The target is FlgN, a flagellar protein from bacteria: MSHTTSTYFNKLTENLEDQIKIYRHLLEIVRKEKDILVAAELDELNENNRAKEAMLLKLRGLETQRMRLTTDLSSSLNLSVEAPRLLEIANHLNEAQGDRLRNLHSVLTLLLKRVQEYNKQNETLVNSALQNITGAMNALRDSLKEKPTYERKGDKKPTTSRSGQLVSREA
The starting binder is a nanobody, numbered here straight along its chain: EVQLVESGGGLVQAGGSLRLSCAASGSISNFKGMGWYRQAPGKQRVVVASIDFLGRIKYSNSVKGRFTISRDNAKNTVYLQMNSLKPEDTAVYYCWLGNLGDVDYWGQGTQVTVSS

Here is the predicted structure of the unmutated complex.
Amino acid sequence: MSHTTSTYFNKLTENLEDQIKIYRHLLEIVRKEKDILVAAELDELNENNRAKEAMLLKLRGLETQRMRLTTDLSSSLNLSVEAPRLLEIANHLNEAQGDRLRNLHSVLTLLLKRVQEYNKQNETLVNSALQNITGAMNALRDSLKEKPTYERKGDKKPTTSRSGQLVSREA
Amino acid sequence: EVQLVESGGGLVQAGGSLRLSCAASGSISNFKGMGWYRQAPGKQRVVVASIDFLGRIKYSNSVKGRFTISRDNAKNTVYLQMNSLKPEDTAVYYCWLGNLGDVDYWGQGTQVTVSS
């Protein structure tokens, strides 16, 4: 393997290791986000979202660099592919180097999946909270519209409704 | 291996609408984002709209307010609703999938032609 090929391989592995660090930070950020949402700490949520944005920006920079390194490494191996894939490059390296790239890819795949899972849970929490607030406001608005007509308590007994009045303190 | 299958292109008059769809076959549990690029004759391929792996959406300024990208995670499919089409939107539209630890995947492209 040429000295140039070895240099590109080493820079590529460093880049992938740096991406792993960023994904680990993102994982902690989305895990913390879940706790913040449960506690309804809005100022802390804004800080956590700013940290998330900073990590995503760093990841974009690392990904741009990775694409250049992948292209350079592929060229040094005389691969004439337009957009060489990491696992395909691994097949054209020696066994140790190829296994290193496959391992780094596997770790990144797991981290991405974990970050996505937490993010989906957090989106569900946010959407549920918004639906509850909207429902409460609509119910309050509707009850205020009805109040002038129900001054007399006895009339509320046609309750299907009404019953309503009593169902439901048990929760 | 992931394959991208595009549909929905065609010929439409200015002011009309089209909806593009792109289904990713295979496992994409590790994708970084999905979206659409386009390439007009004699020009470079440029981004139109994308959704990243956290669901954040970005549009190019030339389509903002007219195009809407959406994703169906259960079907691994991304859609581009194109409204108020202009002749300047004439291009080959390419589906894009950013795969983690790998280079991006591209569809073969679908032609959109907007007549005046």
Every structure and every effect described below was computed by a model, and none has been tested at the bench.

The first step was the swap Phe53 to Met, in the binder's CDR2 loop, and its predicted effect was unfavorable for binding. In the starting design, Phe53 sat among the target's Tyr23, Leu56, Leu59, Leu112, Val115 and Gln116, a mostly greasy patch between helices. With Met there, the model could not settle on a reliable placement, so no new contacts can be read. Met is also nonpolar but has no ring, and the patch may depend on that flat aromatic face. Phe53 stayed.

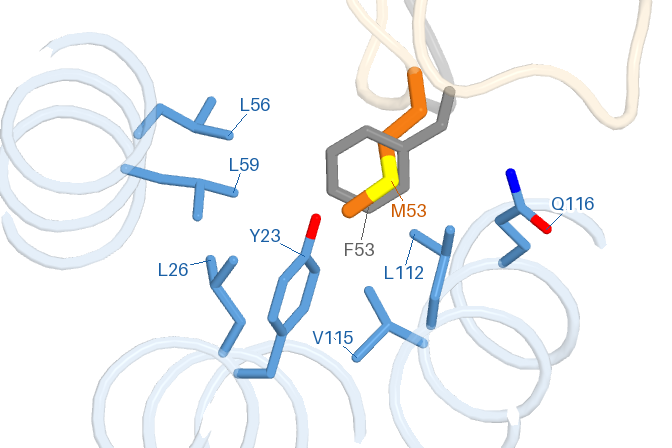
Phe53 to Met, with the old side chain in gray, the new one in orange and the target's Tyr23, Leu26, Leu56, Leu59, Leu112, Val115 and Gln116 in blue. These views use one predicted model apiece and draw its polar contacts as dashes; a bond that most other predictions lack is treated as absent in the text.

The next step put Phe53 to Trp at the same place. With this swap, the binder's hold on the target was predicted to loosen. The Phe it replaced had the same neighbors as before, and again the model found no placement it could trust. Trp keeps the aromatic character but is bulkier, so the likeliest reading is that the space around Tyr23, Leu59 and Leu112 suits a ring of Phe's size. The starting design remained the current lead.

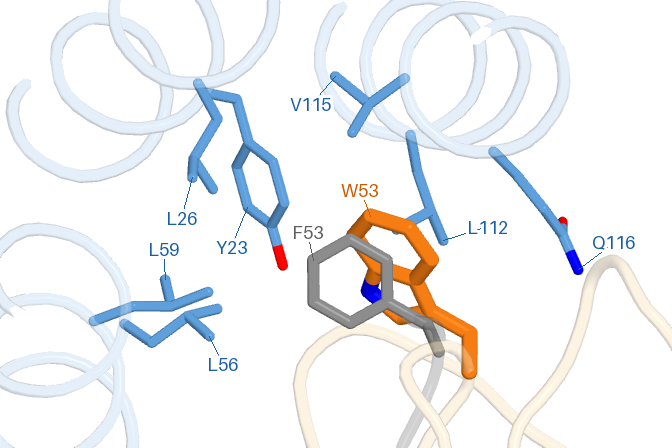
Phe53 to Trp, drawn with the target's Tyr23, Leu26, Leu56, Leu59, Leu112, Val115 and Gln116.

Then came Arg56 to Glu, also in CDR2. Checked in silico, it looked like a binder downgrade. Arg56 had formed a salt bridge with the target's Glu53 and rested against Leu56, although it also sat near the like-charged Arg60. The swap left no dependable pose to inspect. Reversing the charge would set Glu against Glu53, and that repulsion probably outweighed any attraction to Arg60. Arg56 was kept.

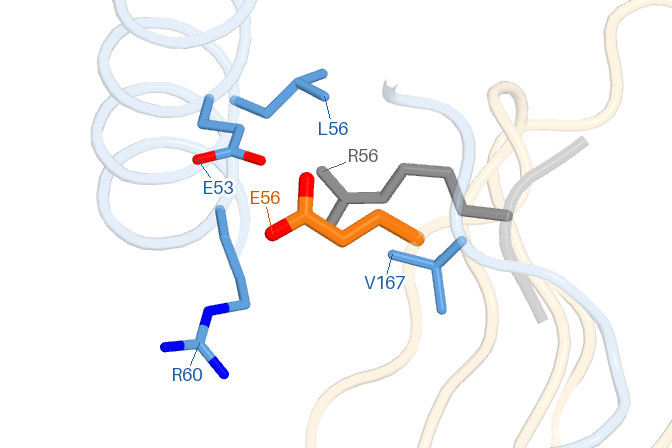
Arg56 to Glu, drawn with the target's Glu53, Leu56, Arg60 and Val167.

The following step was Gly101 to Asp, in the CDR3 loop, and its predicted effect was favorable for binding. Gly101 has no side chain and had only brushed the target's Arg66, Leu86 and His105. The new Asp101 formed a salt bridge with Arg66 and a hydrogen bond to His105. Nearby, the binder's Leu100 gained a hydrogen bond from its backbone to Arg66, and Phe53 reached Leu26, while Asp102 lost its contact with Arg85. A negative charge facing a positive one is the plainest explanation. Asp101 was carried forward, making this design the current lead.

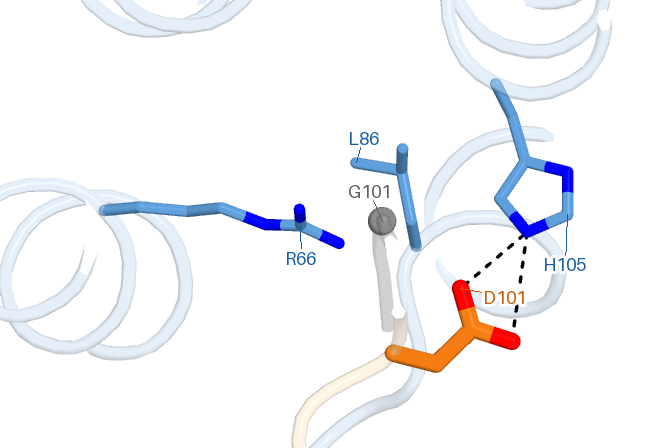
Gly101 to Asp, drawn with the target's Arg66, Leu86 and His105.

Phe53 to Met was tried again, this time on the lead carrying Asp101. With it, the hold on the target was predicted to loosen, and by a large margin. Phe53 now touched Leu26 as well as its earlier neighbors, and the Met version once more gave no pose worth trusting. The same loss on two backgrounds strengthens the case that this patch wants an aromatic ring. The lead did not change.

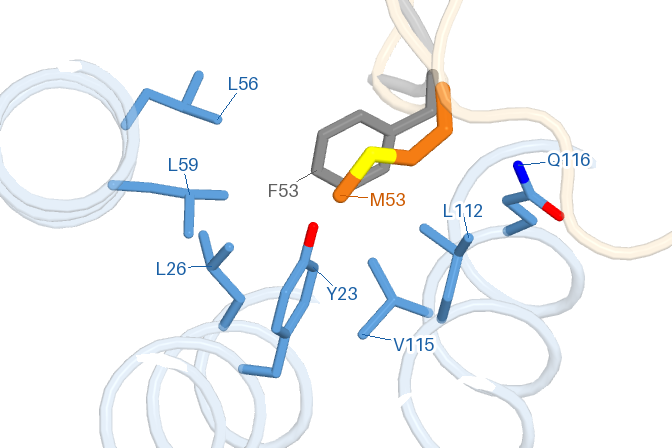
Phe53 to Met on the Asp101 background, drawn with the target's Tyr23, Leu26, Leu56, Leu59, Leu112, Val115 and Gln116.

Next was Leu100 to Ile, in CDR3. In silico it looked like a wash. Leu100 had lain against the target's Leu108, Thr109 and Leu112, with its backbone hydrogen-bonded to Arg66. Ile100 kept that bond and the contacts with Leu108 and Leu112, gave up Thr109, and picked up Tyr23 and His105. The two side chains are equally greasy and of the same size, which fits a neutral result. With nothing gained, Leu100 stayed.

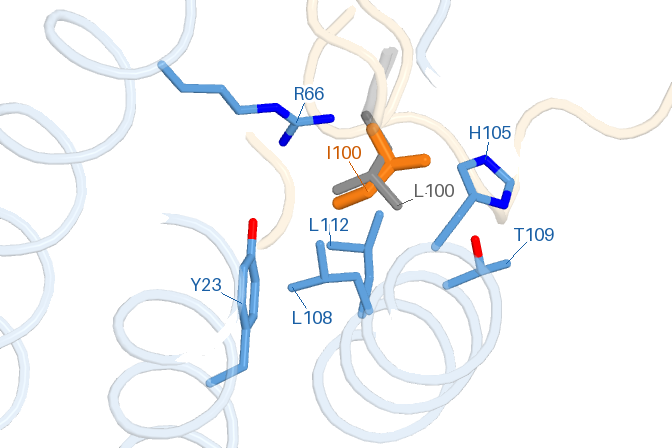
Leu100 to Ile, drawn with the target's Tyr23, Arg66, His105, Leu108, Thr109 and Leu112.

Four swaps then went in together: Ser29 to Thr and Lys32 to Arg in CDR1, Phe53 to Tyr in CDR2, and Val103 to Thr in CDR3. The predicted effect was strongly unfavorable for binding. The binder took up a different pose. Lys32 had held a salt bridge with the target's Glu63; Arg32 instead lay by Ala83 and Arg85, close to a like charge. Tyr53 left the Phe53 patch for Thr64 and Met67, and Thr103 lost Val103's contact with Arg85. Position 29 had touched the target only lightly before and had no steady contact after. With the whole pose moved, the loss cannot be pinned on any one swap, and all four were dropped.

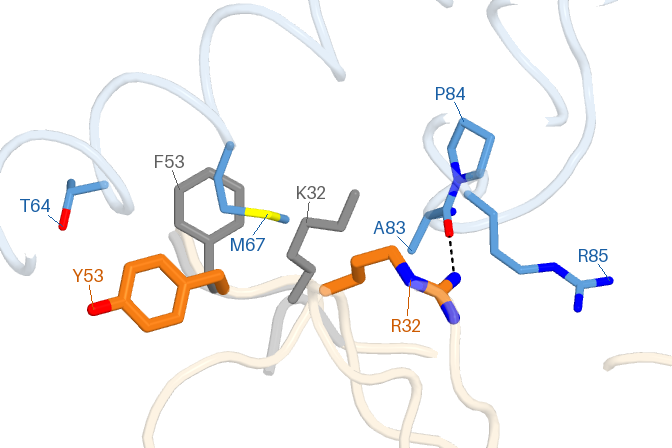
Phe53 to Tyr and Lys32 to Arg, with the old binder laid onto the new pose and the target's Thr64, Met67, Ala83, Pro84 and Arg85 drawn.

Asp102 to Thr, in CDR3, was tried alone. With this swap, the hold on the target was predicted to loosen. Asp102 had made a salt bridge with the target's Arg66 and touched Met67. Thr102 bonded to Arg66 through its backbone and to the backbone of Ala83 through its side chain, and rested on Arg85. The pose shifted: the binder's Asn30 gained a hydrogen bond to Thr109, but Phe53 lost Leu26 and Leu100 lost its bond to Arg66. Giving up a charge pair may have cost more than the new bonds returned. Asp102 was retained.

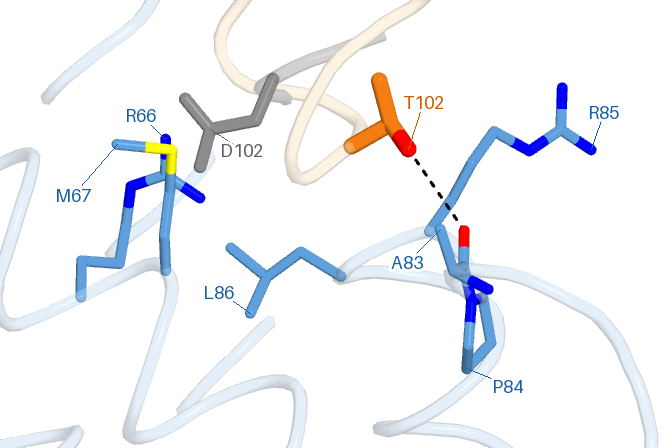
Asp102 to Thr, drawn with the target's Arg66, Met67, Ala83, Pro84, Arg85 and Leu86.

Another group of four followed: Phe31 to Pro in CDR1, Gly55 to Ser in CDR2, and Asp102 to Thr with Val103 to Leu in CDR3. Checked in silico, the set looked like a binder upgrade, and a large one. Thr102 again swapped the salt bridge with the target's Arg66 for a backbone bond to it, and its side chain bonded to the backbones of Ala83 and Pro84. Leu103 reached Met67, Ala83 and Pro84, where Val103 had met only Arg85. Pro31 gave up a backbone bond to Gln116, and Ser55 made only slight contact. Asn30 also bonded to Thr109. Thr102 alone had been unfavorable, so the gain needed at least one of its companions; the larger, greasy Leu103 is a plausible contributor, but nothing here isolates it. All four swaps joined Asp101 in the current lead.

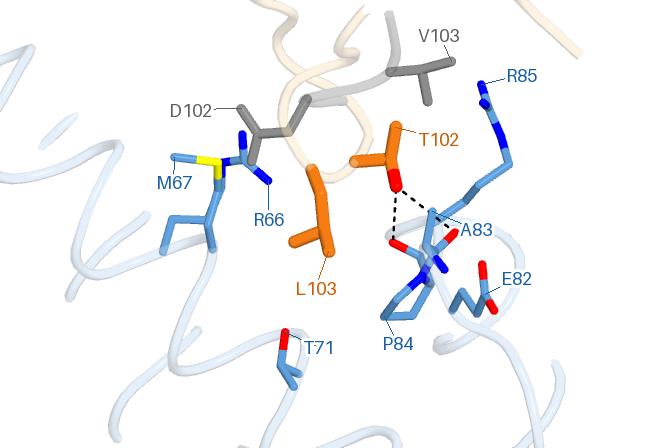
Asp102 to Thr and Val103 to Leu, drawn with the target's Arg66, Met67, Thr71, Glu82, Ala83, Pro84 and Arg85.

The next combination was Phe53 to Tyr and Leu54 to Ile in CDR2, with Asp101 to Gln and Asp104 to Leu in CDR3. Its predicted effect was strongly unfavorable for binding. In the lead, Phe53 filled its usual patch, Leu54 touched the target's Leu56, Val115 and Asn119, Asp101 paired with Arg85 and bonded to His105, and Asp104 lay against Met67. None of the replacements could be placed reliably. Gln101 does remove a negative charge near Arg85, but the four changes cannot be separated. The lead held.

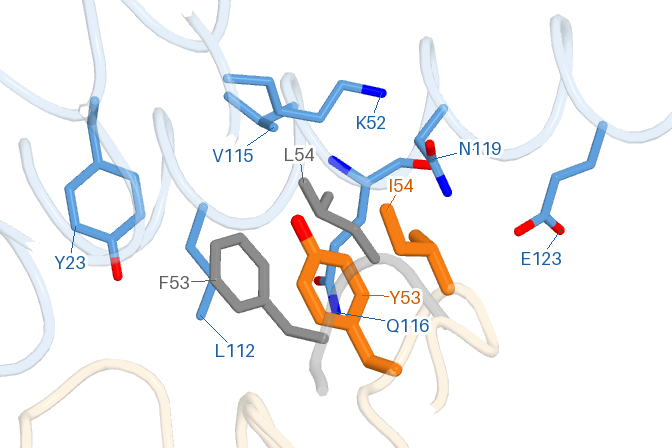
Phe53 to Tyr and Leu54 to Ile, laid onto the earlier design's pose, with the target's Tyr23, Lys52, Leu112, Val115, Gln116, Asn119 and Glu123 drawn.

Leu103 to Tyr came next, in CDR3. With it, the hold on the target was predicted to loosen greatly. Leu103 had touched the target's Met67, Ala83 and Pro84; Tyr103 kept the last two and added Arg85, but lost Met67. Elsewhere, hydrogen bonds disappeared from Asn30 to Thr109, from the backbone of Asn99 to Arg66, and from Asp101 to His105. The bulkier, more polar Tyr probably fits this spot poorly and disturbs its surroundings. Leu103 stayed.

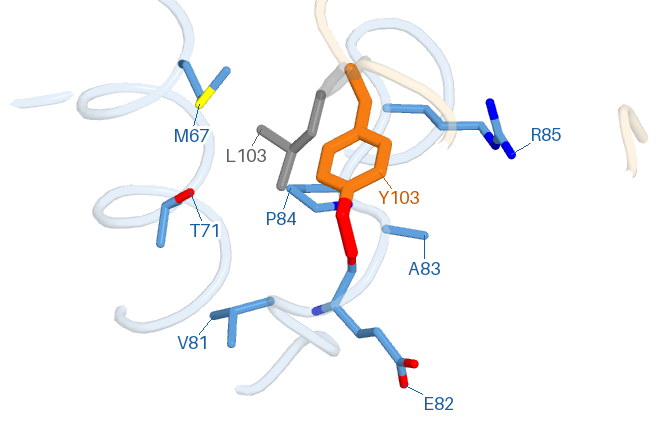
Leu103 to Tyr, drawn with the target's Met67, Thr71, Val81, Glu82, Ala83, Pro84 and Arg85.

The step after that was Lys32 to Leu, in CDR1. In silico it looked like a binder upgrade. Lys32 had formed a salt bridge with the target's Glu63 and a hydrogen bond to Tyr23, and had also lain against Leu112. Leu32 lost both polar links but kept its contact with Glu63 and Leu112. The contact list alone would not have suggested a gain; perhaps a greasy side chain beside Leu112 is worth more than a charge that must shed water to bind. Leu32 entered the current lead.

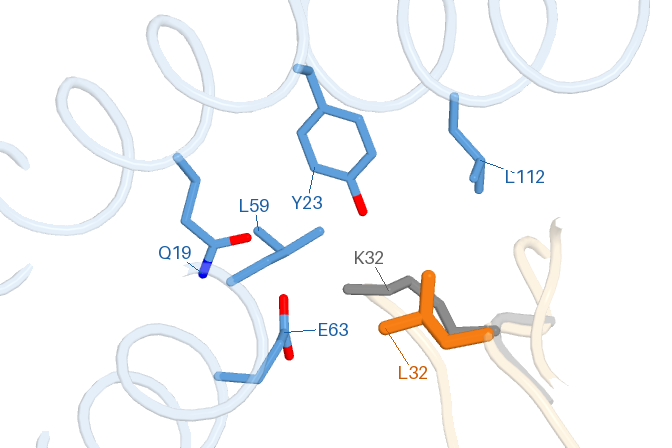
Lys32 to Leu, drawn with the target's Gln19, Tyr23, Leu59, Glu63 and Leu112.

Leu54 to Ser, in CDR2, was then tried alone, and its predicted effect was strongly unfavorable for binding. Leu54 had nestled against the target's Lys52, Leu56, Val115 and Asn119, with its backbone bonded to Asn119. The Ser version gave no pose firm enough to read. Ser is small and polar, so it likely cannot replace the greasy contact with Leu56 and Val115. Leu54 was kept.

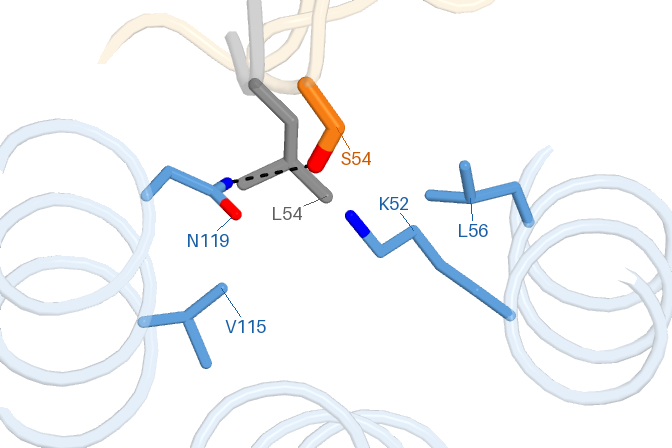
Leu54 to Ser, drawn with the target's Lys52, Leu56, Val115 and Asn119.

Ile57 to Tyr, also in CDR2, followed. With this swap, the predicted hold on the target was essentially unchanged. Ile57 had no steady contact with the target, and Tyr57 found just one, Arg169. A lone contact away from the main interface may simply add little. The lead stayed as it was.

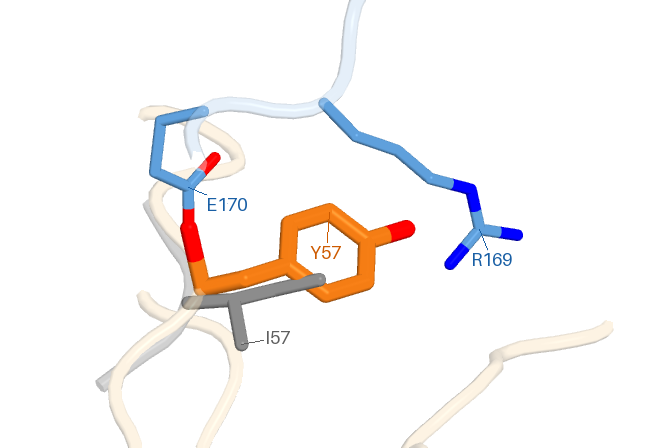
Ile57 to Tyr, drawn with the target's Arg169 and Glu170.

Leu100 to Tyr, in CDR3, was the next swap. In silico it looked like a binder downgrade. Leu100 had rested on the target's Leu108 and Leu112. Tyr100 kept both, touched Thr109 and bonded to it, and gained a backbone bond to Arg66, while Asp101 formed a salt bridge with Arg85. Against that, Asn30 lost its bond to Thr109 and Leu103 its contact with Pro84. On balance, the contacts do not explain the poorer prediction. Leu100 remained.

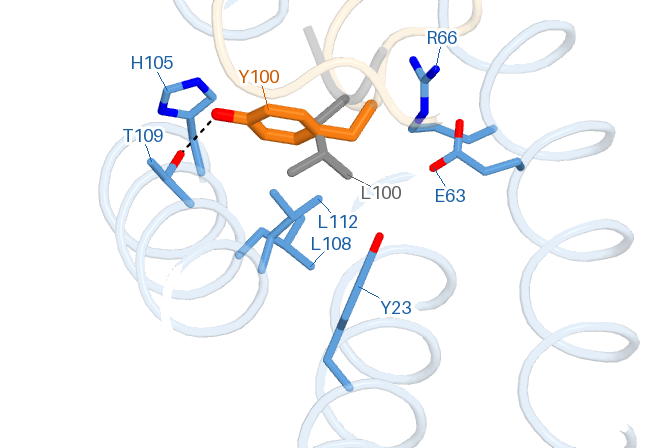
Leu100 to Tyr, drawn with the target's Tyr23, Glu63, Arg66, His105, Leu108, Thr109 and Leu112.

The best design overall was therefore the one that gained Leu32, which also carries Pro31, Ser55, Asp101, Thr102 and Leu103. It was predicted to bind far better than the starting nanobody, with a confidently modeled interface: EVQLVESGGGLVQAGGSLRLSCAASGSISNPLGMGWYRQAPGKQRVVVASIDFLSRIKYSNSVKGRFTISRDNAKNTVYLQMNSLKPEDTAVYYCWLGNLDTLDYWGQGTQVTVSS

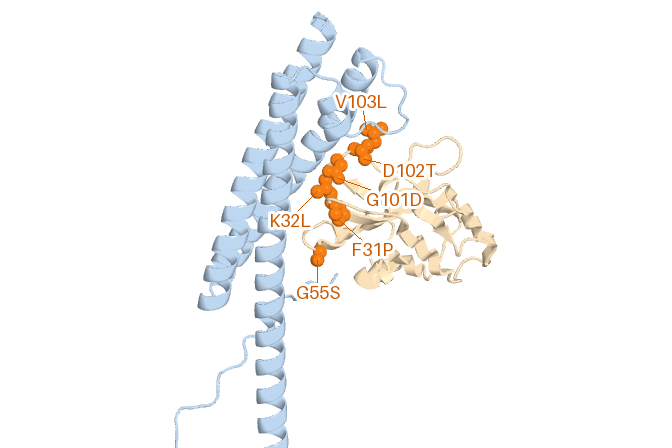
The whole final complex, with the target in pale blue, the binder in pale orange and the side chains that differ from the start as orange spheres.

For this target, the predictions favor a greasy core with a few well-placed polar contacts around it. Position 53 wants Phe: Met and Trp each did worse alone, and Tyr appeared only in combinations that failed. Position 54 wants Leu against Leu56 and Val115; Ser was a large setback, and Ile was never tested by itself. Position 100 accepts Leu or Ile but not, it seems, Tyr. At position 32, Leu was preferred to Lys despite the lost salt bridge.

Near Arg66 and His105, Asp at position 101 was favored over Gly. At position 56, Arg should not give way to Glu, which would face Glu53. Leu at position 103 suits the surface formed by Met67 and Pro84, and Tyr there is best avoided. Thr102 should be treated as part of a set, since it was unfavorable alone and favorable only alongside Pro31, Ser55 and Leu103, whose separate contributions remain unknown. Position 57 offers little to gain. The predictions caution most against disturbing the greasy contacts of Phe53 and Leu54, and against judging a swap by how many contacts it adds.